# Designing a nanobody against a FeoA-like protein

How do you grip a surface that mixes charged side chains with greasy ones, mostly on loops? Covering a charge costs it its water, and pinning a loop costs it its freedom. That was the problem posed by our target, a ferrous iron transporter FeoA-like domain-containing protein from a Poribacteria bacterium.

Here was the target: MMFWKLRRKDCEAPKTSSRGNHLPLILAQIGQKLAVASIEGEQRIQSRLADFGVFPQSEIKIINRSGNGPITILVKNSRIALGRDLGCAIMVQENL

And here was the starting binder, a nanobody: EVQLVESGGGLVQAGGSLRLSCVASGINIEDDAMAWYRQPPGNERDWVATIFDDFIYYADSVKGRFTVSRDNAKNTLYLQMNSLEPEDTATYYCWDHDNNIWGQGTLVTVSS

Backbone model:
Amino acid sequence: MMFWKLRRKDCEAPKTSSRGNHLPLILAQIGQKLAVASIEGEQRIQSRLADFGVFPQSEIKIINRSGNGPITILVKNSRIALGRDLGCAIMVQENL
Amino acid sequence: EVQLVESGGGLVQAGGSLRLSCVASGINIEDDAMAWYRQPPGNERDWVATIFDDFIYYADSVKGRFTVSRDNAKNTLYLQMNSLEPEDTATYYCWDHDNNIWGQGTLVTVSS
């Protein structure tokens, strides 16, 4: 089973892209260097991601996606497993 | 058995247009997140555009010039490229995010 078998209601993504090289983290390529562009959502979400070192301009990389499980990212040599609510909140830039 | 096959690349002068096709076989891409990437000669692969249901995302370098679309009856993803620039020269790849499958690529060369 593919992680993030994407369906319209799994994450609320913008209908059109913002102005920039932004796309949702869950749509980005595995193994590529990414920069966090923005974090969507409530203060709780932003605070949780900040505790992991994930905030705008942070460099991250997707390590693994599997089934309905978490998306695992690399942040400053630490592996962080993000559940759906945290993973869906991150917009990234791919072309650095 | 499962394949994505790109076509439509070629040599074109700056300011010209090309339409790339990505035909899927062995899978149905209707409900998948699909993307175009490109690899300029001697460089890393760059993201170009992503389409998922009604959501469409473009890299800044191509926004307003390129349009991604799909035809579900033909199981085909398209990239319409207008106002081409020499910097658009690259091998263009189709990617099925949900199945993690890449096409073999089609070369686009834009001459000045």
């Amino acid at each position: 089973m593919m992680f993030w078998k994407l369906r319209r209601k799994d994450c609320e993504a913008p209908k059109t892209s913002s102005r920039g090289n932004h796309l949702p983290l869950i749509l980005a390529q595995i193994g590529q260097k990414l920069a966090v562009a923005s974090i969507e959502g409530e203060q709780r979400i932003q605070s949780r991601l900040a505790d992991f070192g994930v905030f705008p301009q942070s460099e991250i990389k997707i390590i693994n996606r599997s089934g309905n499980g978490p998306i695992t990212i690399l942040v400053k040599n630490s592996r962080i497993a993000l559940g759906r609510d945290l993973g869906c909140a991150i917009m990234v830039q791919e072309n650095l | 058995e499962v394949q994505l096959v790109e076509s439509g690349g070629g040599l074109v002068q700056a300011g010209g247009s090309l339409r790339l096709s990505c035909v899927a076989s062995g899978i149905n891409i209707e409900d998948d997140a699909m993307a175009w990437y490109r690899q300029p000669p001697g460089n890393e692969r760059d993201w170009v555009a992503t389409i998922f249901d009604d959501f469409i995302y473009y890299a800044d370098s191509v926004k307003g010039r390129f349009t991604v679309s799909r035809d579900n009856a033909k199981n085909t993803l398209y990239l319409q490229m207008n106002s081409l620039e020499p910097e658009d020269t690259a091998t263009y790849y189709c990617w099925d995010h949900d199945n993690n499958i890449w096409g073999q690529g089609t070369l686009v060369t834009v001459s000045s």

All structures and binding effects here were computed, not measured, and may be mistaken. Numbering runs sequentially along each chain, with no antibody scheme. Each mutant was compared with the baseline, the best design up to that point.

1. Per the model, F55S with A59S, both in CDR2, probably left affinity about the same. The binder's Phe55 had rested against target Ala13, Pro14 and Lys15, whereas serine only grazed Ala13, suggesting that this packing was dispensable. Position 59 stayed peripheral, and the baseline stood.

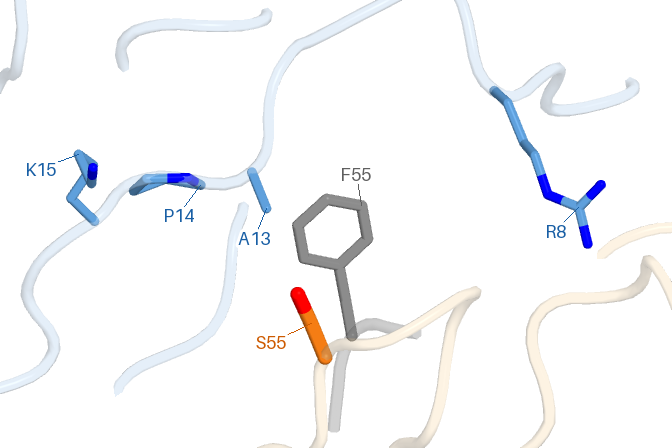
F55S near target Ala13, Pro14 and Lys15, with the old side chain gray, the new one orange and target residues blue. Each close-up shows one of several predicted models, with close polar atoms joined by dashes; only those that persist from model to model count as bonds in the text.

2. For F55L with I56T, again in CDR2, predicted binding roughly stayed put. Leucine lost the ring's contacts, and position 56 had no lasting partner before or after. Neither mutation was kept.

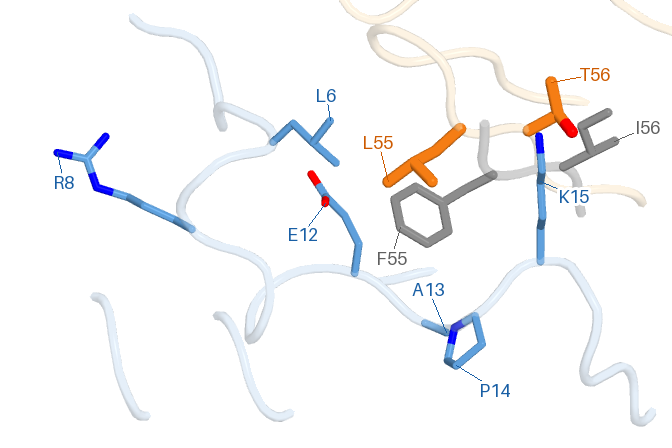
F55L and I56T, with target Ala13, Pro14 and Lys15.

3. The mutant containing Y57F in CDR2 and D98A in CDR3 was predicted to bind more loosely and was dropped. Phenylalanine still lay against target Leu23, Pro24 and Leu27 but lost tyrosine's hydrogen bond to the Pro14 backbone. The missing hydroxyl may explain this, although binder position 98 also lost some faint contacts.

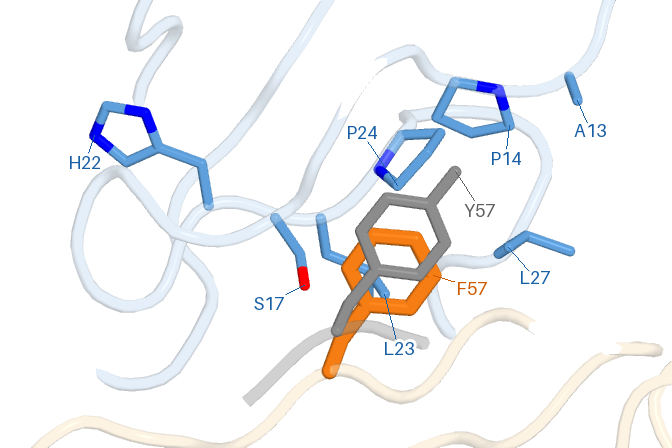
Y57F among target Pro14, Leu23, Pro24 and Leu27.

4. Relative to the baseline, Y57S alone was predicted to bind far worse. The model could not place this mutant reliably. Serine has a hydroxyl but is presumably too short to cover the target's leucine and proline patch.

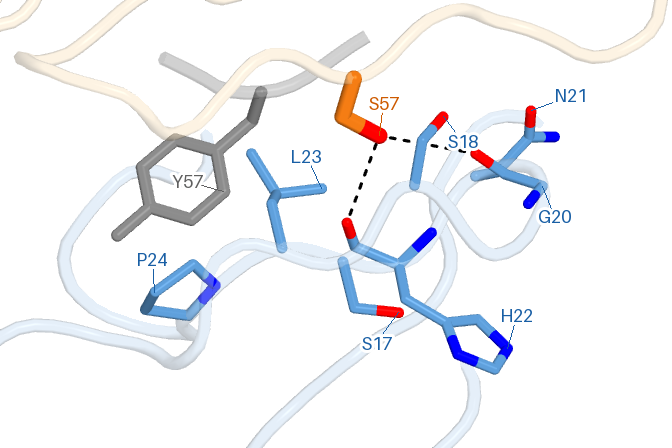
Y57S, with target Asn21, Leu23 and Pro24.

5. Per the model, F52D in CDR2 probably boosted affinity, and it became the baseline. Phenylalanine had leaned on target Leu6. In a shifted pose, aspartate formed a salt bridge with target Arg7, hydrogen-bonded to the Arg8 backbone and touched Leu27. Pairing an acid with this basic stretch apparently outweighed losses elsewhere, including binder Asp32's salt bridge to target Lys5.

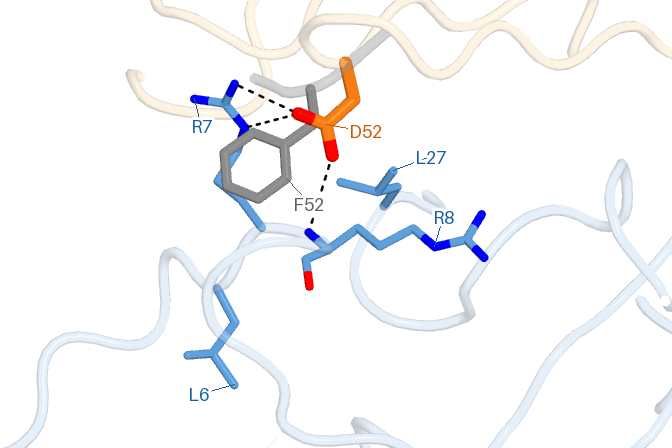
F52D beside target Leu6, Arg7, Arg8 and Leu27.

6. With F55E in CDR2 and W95T in CDR3, predicted binding went down sharply, and no dependable pose emerged. Binder Phe55 had covered target Arg8, and Trp95 had covered target Ala28 and Gln29. Earlier tolerance at position 55 pointed toward the tryptophan, though that evidence came from the old pose.

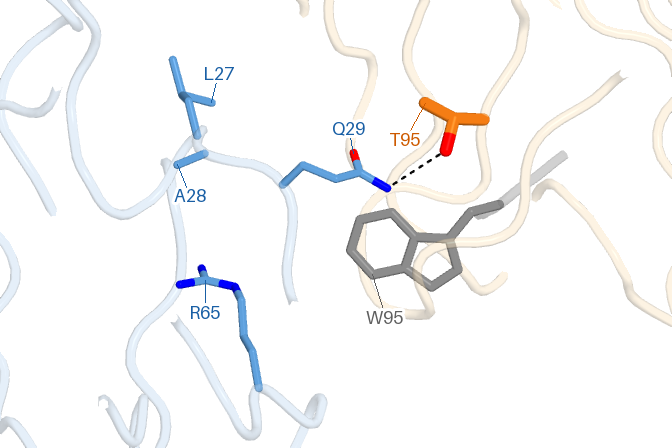
W95T, with target Ala28 and Gln29.

7. The mutant containing D52L and Y57R bound far more loosely in the model, with no trustworthy placement. Leucine could not pair with target Arg7, and arginine replaced the ring that had lain along target Asn21 through Pro24. Either could have hurt.

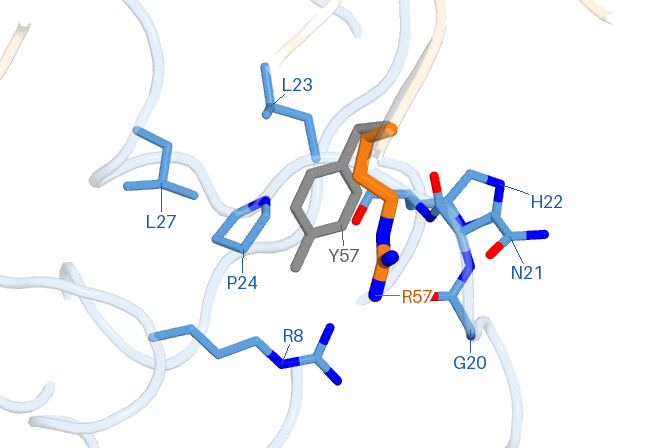
Y57R laid onto the earlier pose, near target Asn21, His22, Leu23 and Pro24.

8. Against the baseline, A33I in CDR1 with H97Y in CDR3 was expected to bind worse. Tyrosine preserved histidine's hydrogen bonds to target Leu6, Ile26 and Arg65. Isoleucine still touched target Arg7, but binder Asp52 lost its salt bridge there, perhaps crowded out by the added bulk.

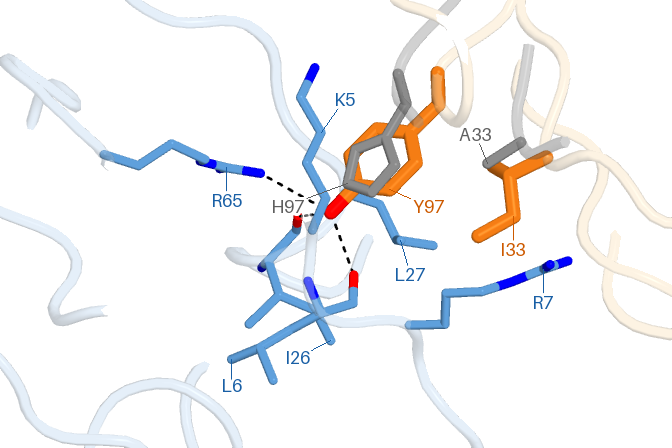
H97Y and A33I, with target Leu6, Arg7, Ile26 and Arg65.

9. Per the model, D52S with Y57D probably lowered affinity greatly. There was no reliable structure to inspect, but the binder had given up both a charge partner for target Arg7 and the ring over target Leu23 and Pro24, a greasy spot unlikely to welcome aspartate.

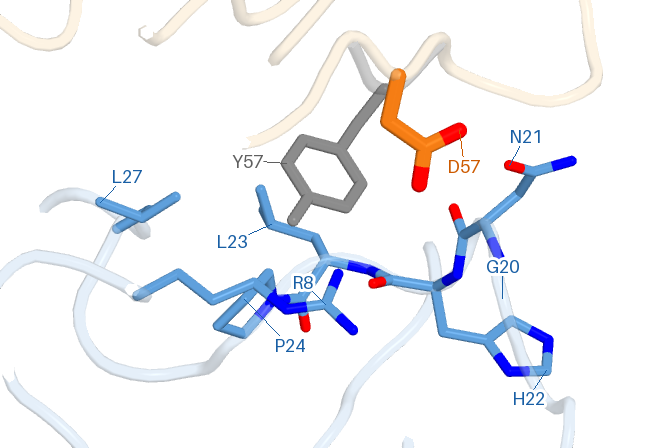
Y57D laid onto the earlier pose, near target Leu23 and Pro24.

10. For Y57Q alone, predicted binding went down. Glutamine hydrogen-bonded to the target's Gly20 backbone as the pose shifted, but of tyrosine's packing partners it kept only Leu23. A slim polar side chain seemed a poor substitute for a broad ring.

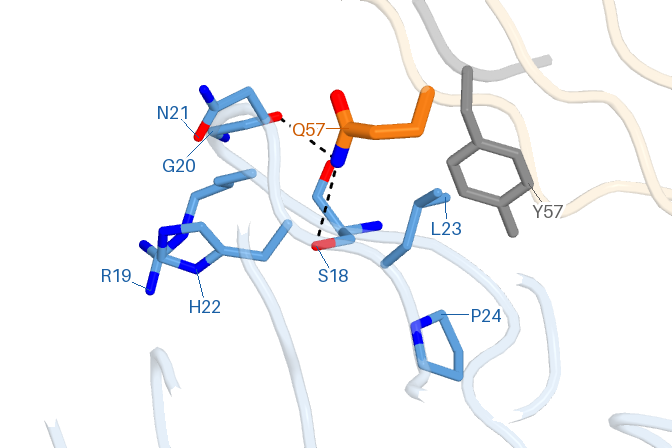
Y57Q near target Gly20, Leu23 and Pro24.

11. The mutant containing A33D in CDR1 and D53N in CDR2 was modelled as binding far more loosely, with its pose unresolved. Binder Asp53 had formed salt bridges with target Arg7 and Lys9, while Ala33 had nestled against that arginine. Net charge was unchanged, so where the acid sat probably mattered.

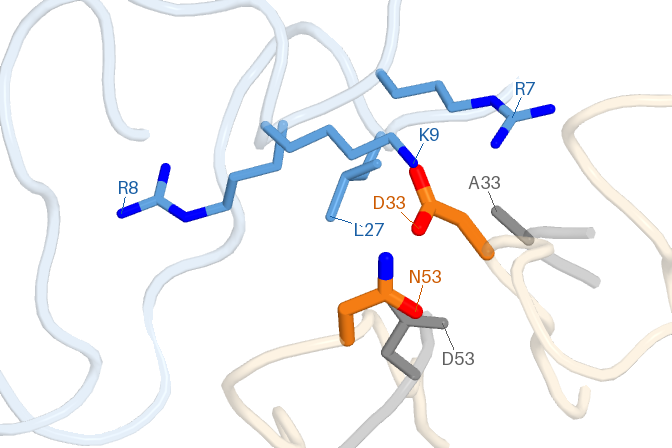
A33D and D53N, with target Arg7 and Lys9.

12. Relative to the baseline, D52Q with Y57T was predicted to bind far worse, and no convincing arrangement was found. Glutamine lacked the charge that had engaged target Arg7, and threonine lacked tyrosine's reach. Their effects could not be separated.

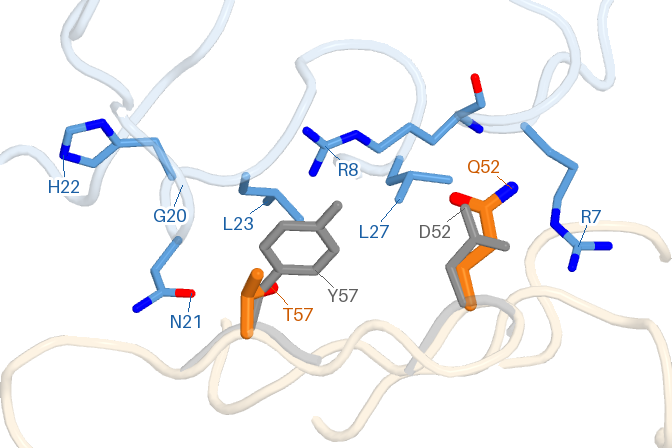
D52Q and Y57T laid onto the earlier pose, with target Arg7, Asn21 and Leu23.

13. Per the model, D31E in CDR1 with W95F probably lowered affinity. As the pose shifted, binder position 31 lost its backbone hydrogen bond to target Arg7, and phenylalanine failed to hold target Ala28 and Gln29. Even an aromatic replacement may have been too small.

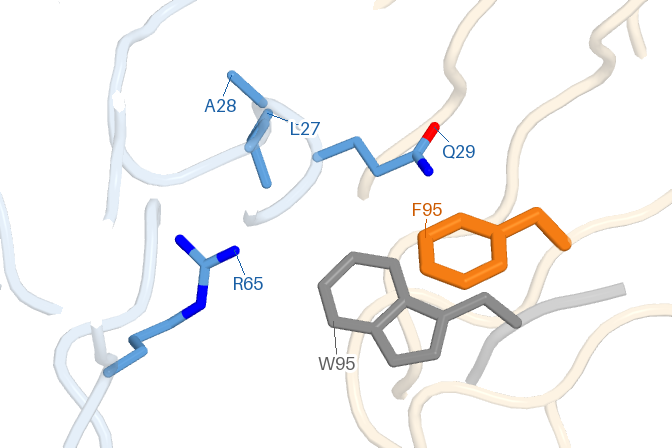
W95F, with target Ala28 and Gln29.

14. With F55K and D98L, computed binding went down. Lysine gave up the ring's packing against target Arg8, and leucine traded a salt bridge with target Arg7 for contact with Trp4. The pose moved, and a more positive binder may have suited this basic segment less well.

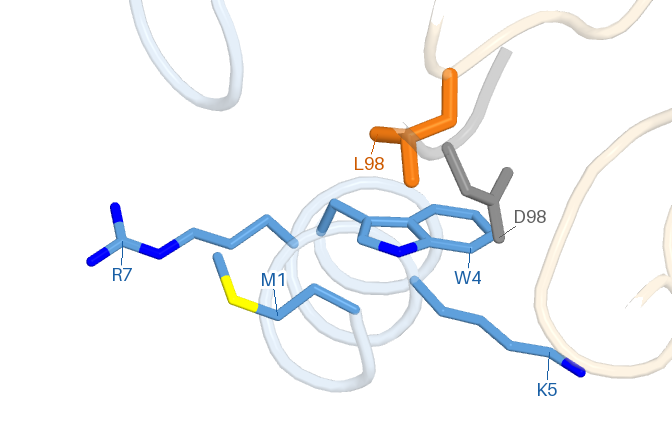
D98L near target Trp4 and Arg7.

15. The mutant containing W95S and H97I was predicted to bind more loosely, in a different pose. Serine hydrogen-bonded to target Gln29, and isoleucine lay against target Leu27 and Gln29. These contacts apparently did not make up for tryptophan's broad face and histidine's former hydrogen bonds.

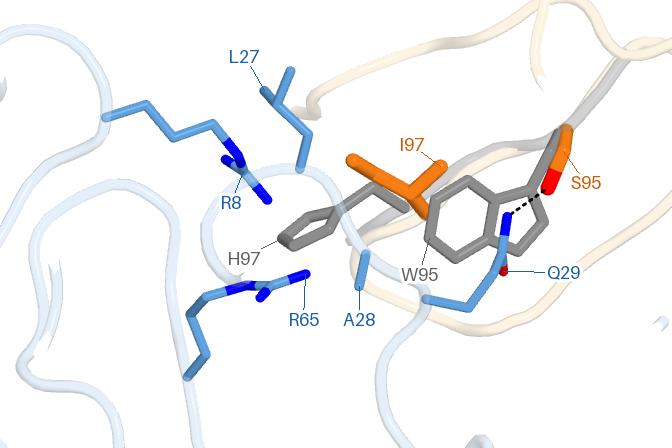
H97I and W95S near target Leu27 and Gln29, with the old binder laid onto the new pose.

16. Relative to the baseline, H97L with D98Q in CDR3 was predicted to bind better, and both were kept alongside F52D. Leucine shed histidine's hydrogen bonds but stayed against target Leu27. Glutamine exchanged the salt bridge to target Arg7 for hydrogen bonds with the backbone of Phe3 and Trp4. Securing that tail may have helped, though the pose also shifted and neither mutation was tested alone.

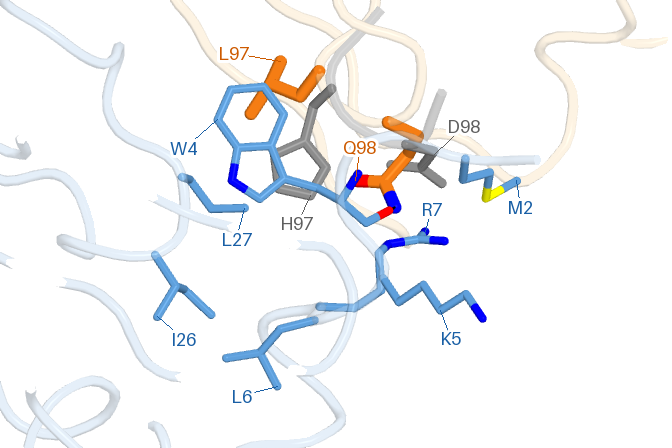
H97L and D98Q, with target Trp4, Arg7 and Leu27.

17. Per the model, A59L in CDR2 with N99Y in CDR3 probably boosted affinity, and both were carried forward. Asparagine had only brushed target Phe3, whereas tyrosine settled against both Met1 and Phe3. Binder position 59 remained marginal, making the new ring the likelier, though unproven, contributor.

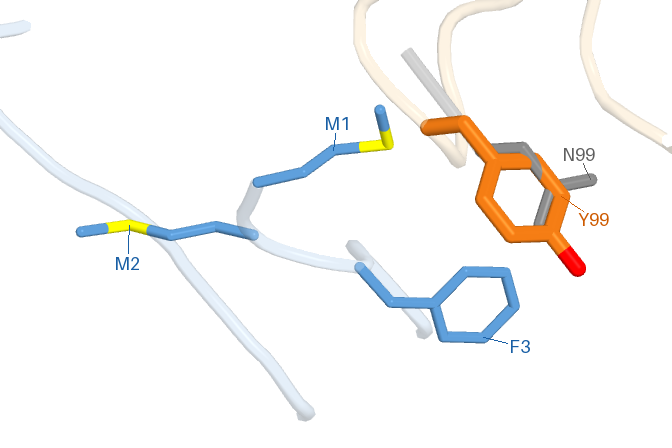
N99Y beside target Met1, Met2 and Phe3.

The best design thus carried F52D, A59L, H97L, D98Q and N99Y, and was predicted to bind far better than the start, with a confidently modelled interface.

Its sequence was: EVQLVESGGGLVQAGGSLRLSCVASGINIEDDAMAWYRQPPGNERDWVATIDDDFIYYLDSVKGRFTVSRDNAKNTLYLQMNSLEPEDTATYYCWDLQYNIWGQGTLVTVSS

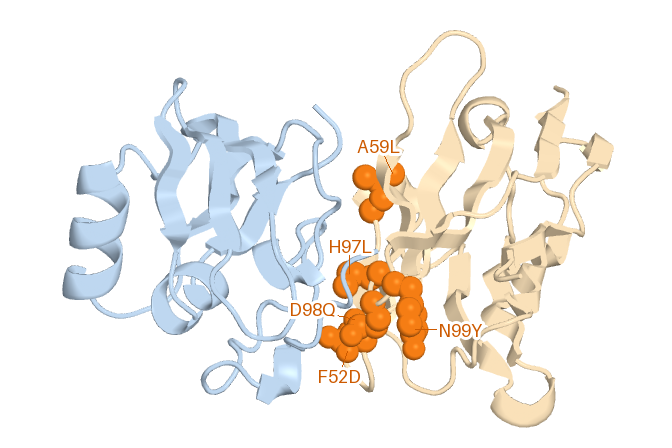
The final complex, with the target pale blue, the binder pale orange and the mutated side chains as orange spheres.

So what did this target want? The predictions favored aspartates at binder positions 52 and 53, facing the target's basic stretch from Arg7 to Lys9. They favored tyrosine at 57, over target Leu23, Pro24 and Leu27, and tryptophan at 95, against target Ala28 and Gln29. Further along CDR3, they favored Leu97, Gln98 and Tyr99, which met the target's N-terminal tail with nonpolar packing and backbone hydrogen bonds. The binder's framework also took part, notably Tyr37 and Trp47 against target Glu94, though it was never mutated.

Binder position 55 looked forgiving, at least in the starting pose. The predictions argued against replacing Tyr57 and, on the evidence of paired mutations, against shrinking Trp95, enlarging Ala33 or neutralizing Asp52 or Asp53.